Mutations in a minibinder against Escherichia coli PgaA

The target was the outer membrane protein PgaA from Escherichia coli.

Target sequence: MPTRSESERYAIADRALAQYAALEILWHDNPDRTAQYQRIQVDHLGALLTRDRYKDVISHYQRLKKTGQIIPPWGQYWVASAYLKDHQPKKAQSIMTELFYHKETIARIYPMKNLRISFTATWRVKIIRAR

Starting binder sequence: SKIKELFIKLGEALKKGDLVEFMRTRKELVEELKKMKEKYGEEEFLERMLEIVLKTFDYIEENYDPADAFLMVVFVIPTAKEIVEEMEN

Folding the sequences together gives this model.
Amino acid sequence: MPTRSESERYAIADRALAQYAALEILWHDNPDRTAQYQRIQVDHLGALLTRDRYKDVISHYQRLKKTGQIIPPWGQYWVASAYLKDHQPKKAQSIMTELFYHKETIARIYPMKNLRISFTATWRVKIIRAR
Amino acid sequence: SKIKELFIKLGEALKKGDLVEFMRTRKELVEELKKMKEKYGEEEFLERMLEIVLKTFDYIEENYDPADAFLMVVFVIPTAKEIVEEMEN
Repeated sequence: MPTRSESERYAIADRALAQYAALEILWHDNPDRTAQYQRIQVDHLGALLTRDRYKDVISHYQRLKKTGQIIPPWGQYWVASAYLKDHQPKKAQSIMTELFYHKETIARIYPMKNLRISFTATWRVKIIRAR
Repeated sequence: SKIKELFIKLGEALKKGDLVEFMRTRKELVEELKKMKEKYGEEEFLERMLEIVLKTFDYIEENYDPADAFLMVVFVIPTAKEIVEEMEN
């Protein structure tokens, strides 16, 4: 049975999944919403992983790959994590290898200092809540 | 610190695509973080964790190619979060 903290996390993930389902229908094949459609497809991976739906993360990832959509590094992390938890470590390894193959392109998109700032802010919230 | 060394080793395993080393290192990291949380309690554990991770970022930025450094850092973040969440249960 999930803990109280896990129940809150699952509820947030379930709301996100319902919203993604609705937005996918609304924005599917809409040329004015292509960027939004692509973004929610990536966020969908995270919500499925949060809900412990590892096989669904993997299936969704495979569909995204067929479209040629670029999956950002946090999306690829989510997929690698799903493969590990689904007991497919070689597939997870392949994702990590592919991610590093494209590392220079990815690094141009995200400045290192933004990762540091975001982590620090997120972690200080955890510290404040522990008080 | 040993925890900083383990985070760097974790990043190196990712860079090599060495999943066996990654999982072994992650297990060691869980063990060391549990010791730190047990010793200091939750608030101080989180404070020390922040300091160690930021020092790890400093080391990685100073000692690795920028693109390698970026990916090593981007994976330390979710790994740290996942381990702390595991320890809450």

All structures and binding outcomes here were predicted from models of the complex, and none was measured.

The first step was L46W in the binder's third helix, where the leucine lay against target W123, K126 and I127 and made a backbone hydrogen bond to W123. Predicted affinity decreased sharply. The variant could not be placed reliably on the target, so its contacts were unknown, but the indole was probably too large for the space.

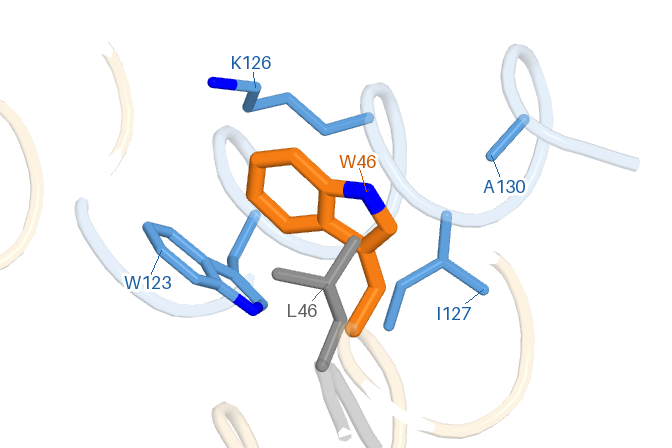
Binder mutation L46W near target W123, K126, I127 and A130, with the old side chain gray, the new one orange and target residues blue. Here and below, any dashes link polar atoms that lie close in one sampled model; some don't hold up in repeat predictions, and the text doesn't count them.

Step 2 paired L54V with M72Q. Binder L54 only grazed target R116 and T120, and binder M72 had no consistent contact with the target. The pair was predicted to destabilize the complex. Again no trustworthy binding pose emerged, and the two effects could not be separated.

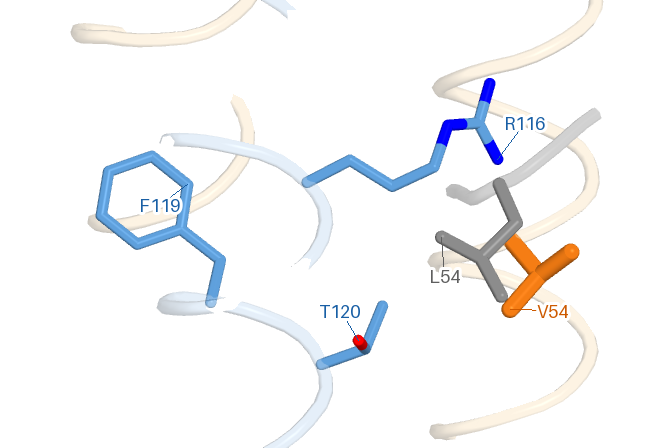
Binder L54V with target R116, F119 and T120.

Step 3 combined L14M and M49F. In the binder's first helix, L14 rested on target M96 and F100, while M49 in the third met target W123. Predicted affinity fell. The new phenylalanine reached F119 as well as W123, but the methionine kept only M96, and binder K15 also lost F100. Poorer coverage of F100 may have outweighed the added aromatic contact.

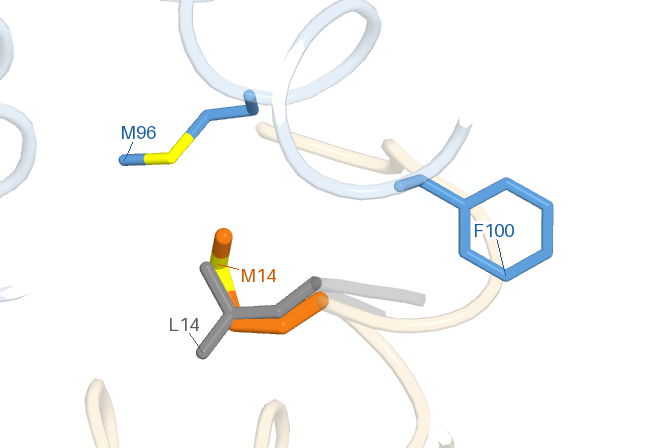
Binder L14M beside target M96 and F100.

Step 4 made L54E, replacing the leucine at the edge of target R116 and T120. Predicted affinity was essentially unchanged, and the starting design remained the current lead. The glutamate formed a salt bridge with R116 and a hydrogen bond to T120. These may only have repaid the cost of taking a charge out of water, especially as binder D58 and E61 already paired with R116.

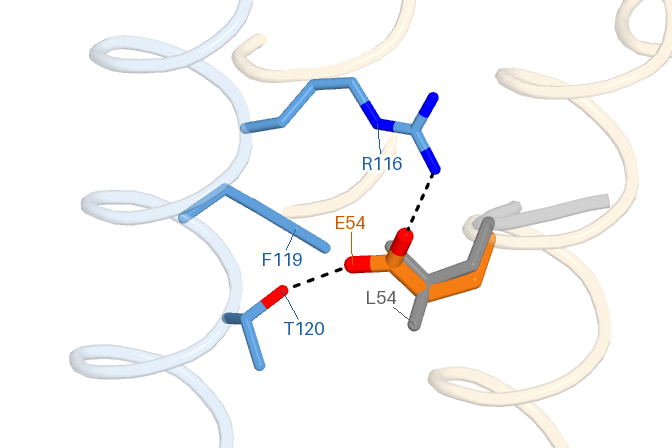
Binder L54E with target R116, F119 and T120.

In step 5, L14F alone changed the binder leucine that touched target M96 and F100. It was predicted to destabilize the complex. Like methionine, phenylalanine held M96 but lost F100, suggesting that leucine's shape mattered more here than hydrophobic bulk.

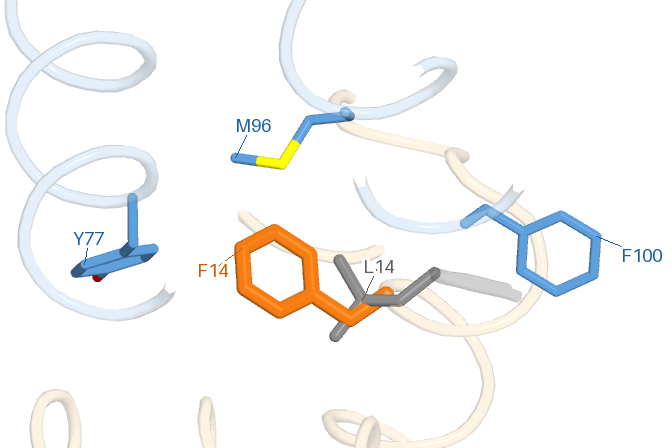
Binder L14F near target Y77, M96 and F100.

Step 6 introduced T79I in the binder's fourth helix, where the threonine brushed target Y77. Predicted affinity increased, and this variant became the current lead. Isoleucine packed against Y77, and nearby binder F75 added contacts with target M96 and F100. Exchanging a hydroxyl for a larger nonpolar group likely gave the tyrosine ring a better surface to rest on.

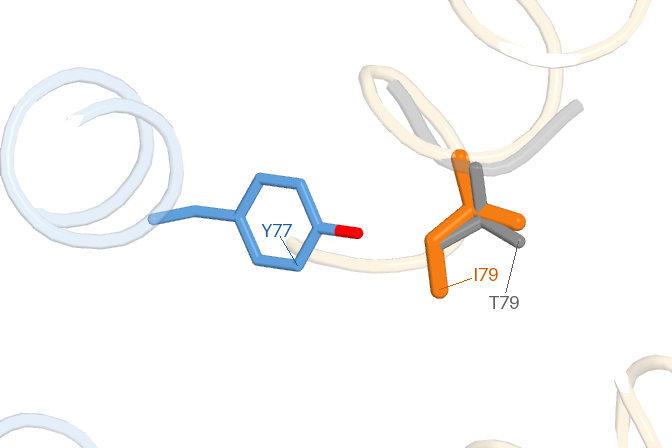
Binder T79I next to target Y77.

Step 7, L71G, removed a fourth-helix side chain that lay on target F100 and K103. The result was a large decrease in predicted affinity. Glycine hardly reached F100, and binder A67 and D68 lost their packing on target E104 and K103, respectively. The mutation probably left a cavity and may also have loosened the helix.

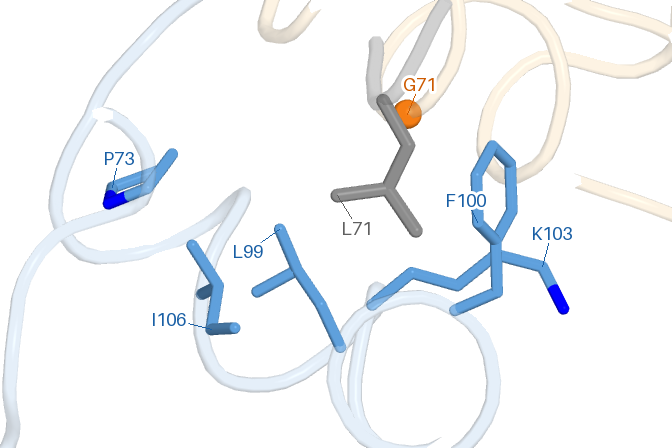
Binder L71G among target P73, L99, F100, K103 and I106.

Step 8 made F70L and I77F together. Binder F70 sat among target P73, I106, A107, Y110, M112 and L115, and binder I77 touched target L115 and F119. The combination was predicted to destabilize the complex. Leucine gave up P73 and Y110, phenylalanine traded L115 for T122, and the salt bridge from binder E61 to target R116 disappeared. Either mutation could have disturbed the fit.

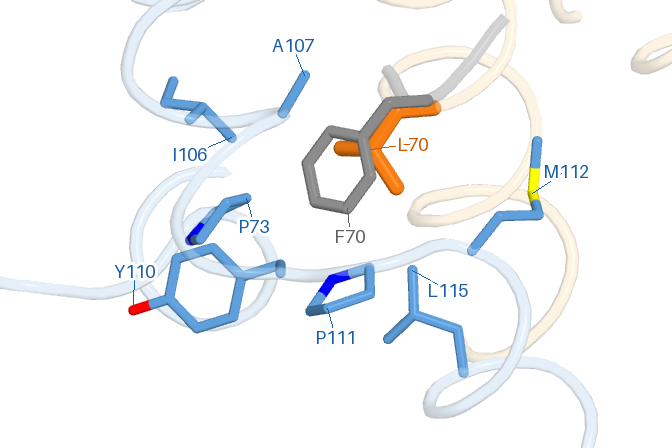
Binder F70L with target P73, I106, A107, Y110, M112 and L115.

Step 9 applied L54V by itself to a leucine that, in the current lead, skimmed target R116, F119 and T120. Predicted affinity dropped. Valine remained marginally in touch with R116 and T120, while binder A80 lost target W123 and binder E82 lost a hydrogen bond to target S81. Valine suits helices less well than leucine or glutamate and may have shifted the binder's packing.

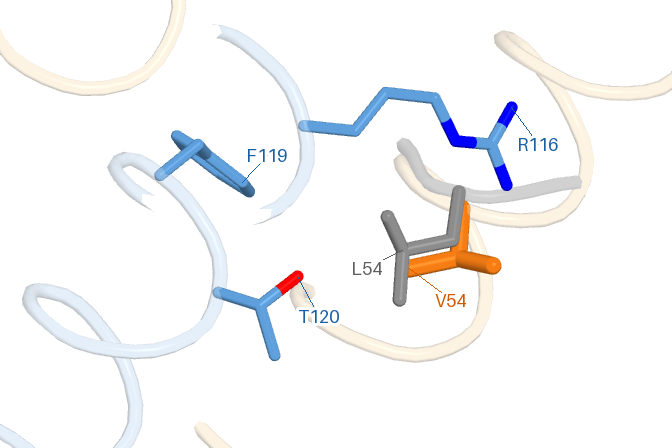
Binder L54V alongside target R116, F119 and T120.

Step 10 joined F70N with A80L. Binder F70 occupied the patch formed by target P73, I106, A107, Y110, M112 and L115, and binder A80 touched target W123. The pair was predicted to stabilize the complex and joined T79I in the current lead. Asparagine surrendered most of the ring's packing but kept A107 and hydrogen-bonded to the Y110 backbone, while leucine spanned F119 and W123. Satisfying a backbone group in the target loop and covering more aromatic surface were both plausible gains, and this step could not distinguish them.

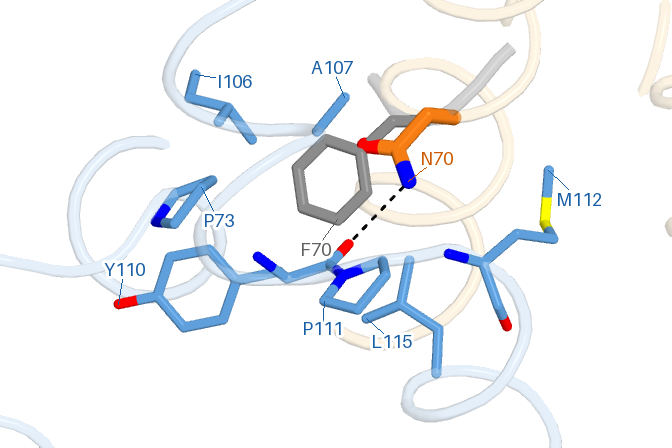
Binder F70N with target P73, I106, A107, Y110, M112 and L115.

Step 11 tried L54E on this new background, where the leucine still made only glancing contact with target R116, F119 and T120. Predicted affinity decreased. Glutamate again bonded to R116 and T120 and added a backbone hydrogen bond to R116, but binder L14 and L19 lost target M96 and P89. The favorable-looking local contacts did not explain the outcome.

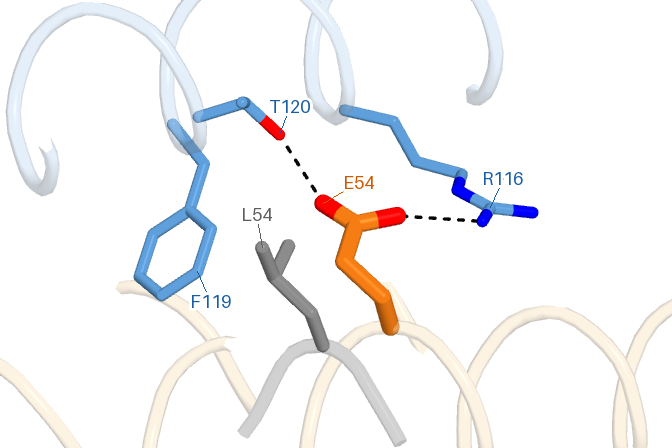
Binder L54E facing target R116, F119 and T120.

Step 12 combined F75A and P78F. Binder F75 covered target Y77, M96, L99 and F100, and binder P78 sat against target W74, Y77 and W78. Together they lowered predicted affinity. Alanine made no lasting target contact, and phenylalanine met only the residues proline had already touched. Emptying the hydrophobic site at 75 was a likely cause, although neither mutation was tested alone.

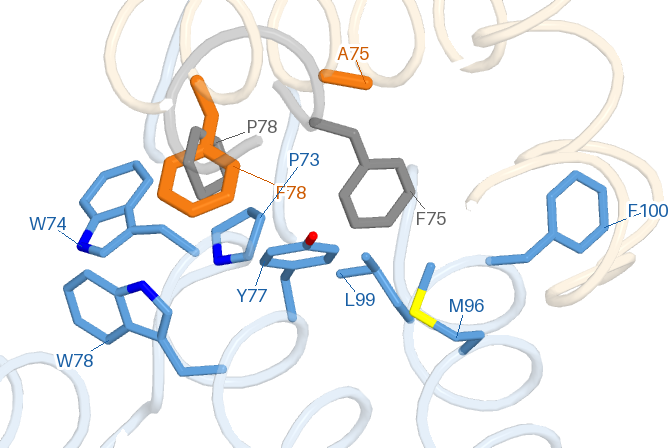
Binder P78F and F75A with target W74, Y77, W78, M96, L99 and F100.

Step 13 was A67R, at a fourth-helix alanine tucked against target K103 and E104. It was predicted to destabilize the complex severely. Arginine formed a salt bridge with E104 but no longer packed on K103. A long, positive side chain was probably hard to accommodate so close to that lysine.

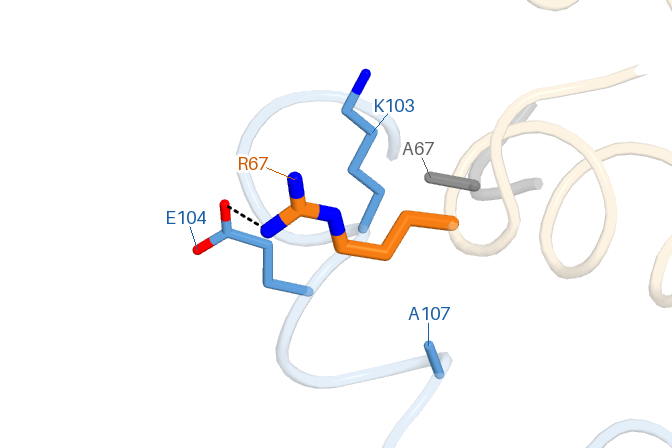
Binder A67R near target K103, E104 and A107.

Step 14 paired G11V with L54E. Binder G11, in the first helix, had no regular target contact, and binder L54 lightly touched target R116, F119 and T120. Predicted affinity rose, and both mutations entered the current lead. Glutamate made its familiar bonds to R116 and T120, and binder N70 gained packing on target P111 and a hydrogen bond to the M112 backbone. Because L54E alone had lowered predicted affinity on the same background, G11V appeared to make the difference, by itself or in concert with it. Valine did not engage the target either, so it may have firmed up the binder's fold.

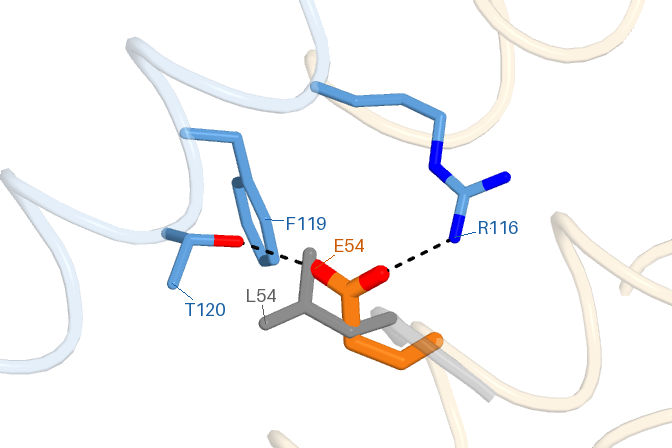
Binder L54E shown with target R116, F119 and T120.

In step 15, V74M replaced a fourth-helix valine that touched target P73 and L115. Predicted affinity stayed about level, and the mutation was not kept. Methionine additionally reached target W74, I106 and Y110, while binder N70 lost P111. The cost of ordering a flexible side chain may have offset the wider contact.

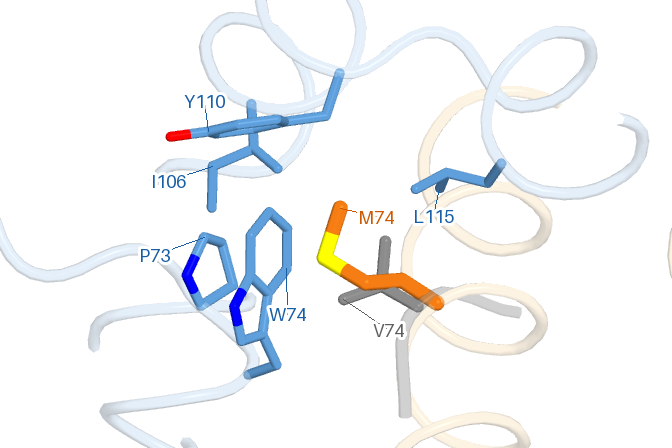
Binder V74M among target P73, W74, I106, Y110 and L115.

Step 16 combined V74M with the reversion L80A. Binder V74 lay on target P73 and L115, and binder L80 on target F119 and W123. The predicted stability of the complex changed little, so the current lead stood. Methionine again extended to I106 and Y110. Alanine lost F119, but binder K81 and V84 picked up contacts with W123. Compared with step 15, this suggested that leucine at 80 was dispensable, at least alongside M74.

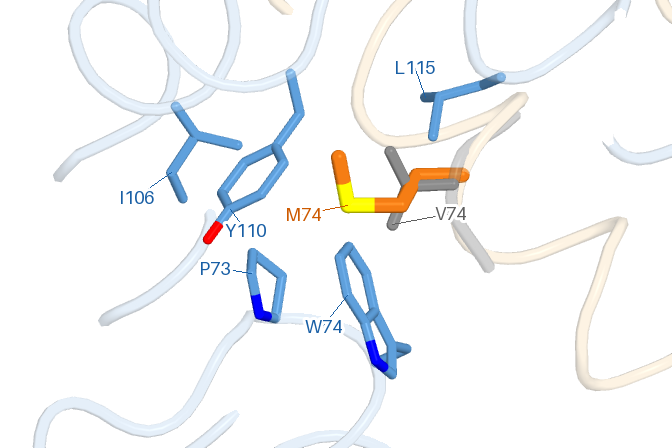
Binder V74M with target P73, W74, I106, Y110 and L115.

The best design came from step 14 and carried G11V, L54E, F70N, T79I and A80L. Its interface was modeled with confidence, and its predicted affinity was far higher than that of the starting design.

Final binder sequence: SKIKELFIKLVEALKKGDLVEFMRTRKELVEELKKMKEKYGEEEFLERMLEIVEKTFDYIEENYDPADANLMVVFVIPILKEIVEEMEN

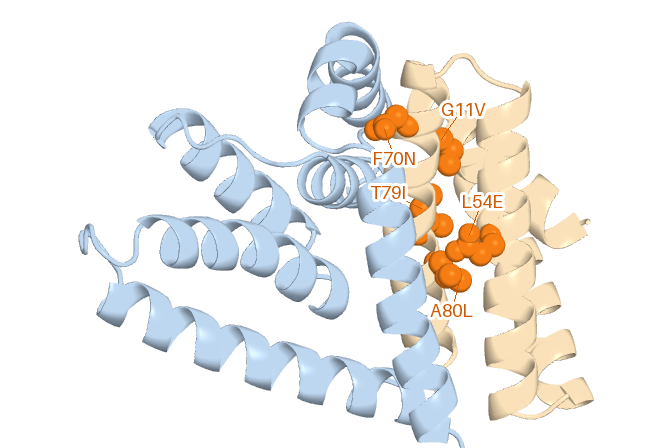
The whole final complex, with the target pale blue, the binder pale orange and side chains that differ from the start as orange spheres.

Overall, the predictions favored well-fitted nonpolar side chains against the target's aromatic residues: binder L46 by W123, L14 and L71 around M96 and F100, I79 on Y77, and probably F75 between Y77 and F100. They favored a small residue at binder 67, beside target K103 and E104. Asparagine at binder 70, bonding to the target backbone at Y110 and M112, and valine at binder 11 belonged to the best design, although neither was tested alone. Acidic binder residues faced target R116, R131 and K103, but adding E54 raised predicted affinity only in company with V11. Extra size at binder 74 and 80 offered little apparent benefit. The predictions argued against tryptophan at binder 46, arginine at 67, glycine at 71, phenylalanine at 14 and valine at 54, and against assuming that a new salt bridge or broader contact would strengthen binding.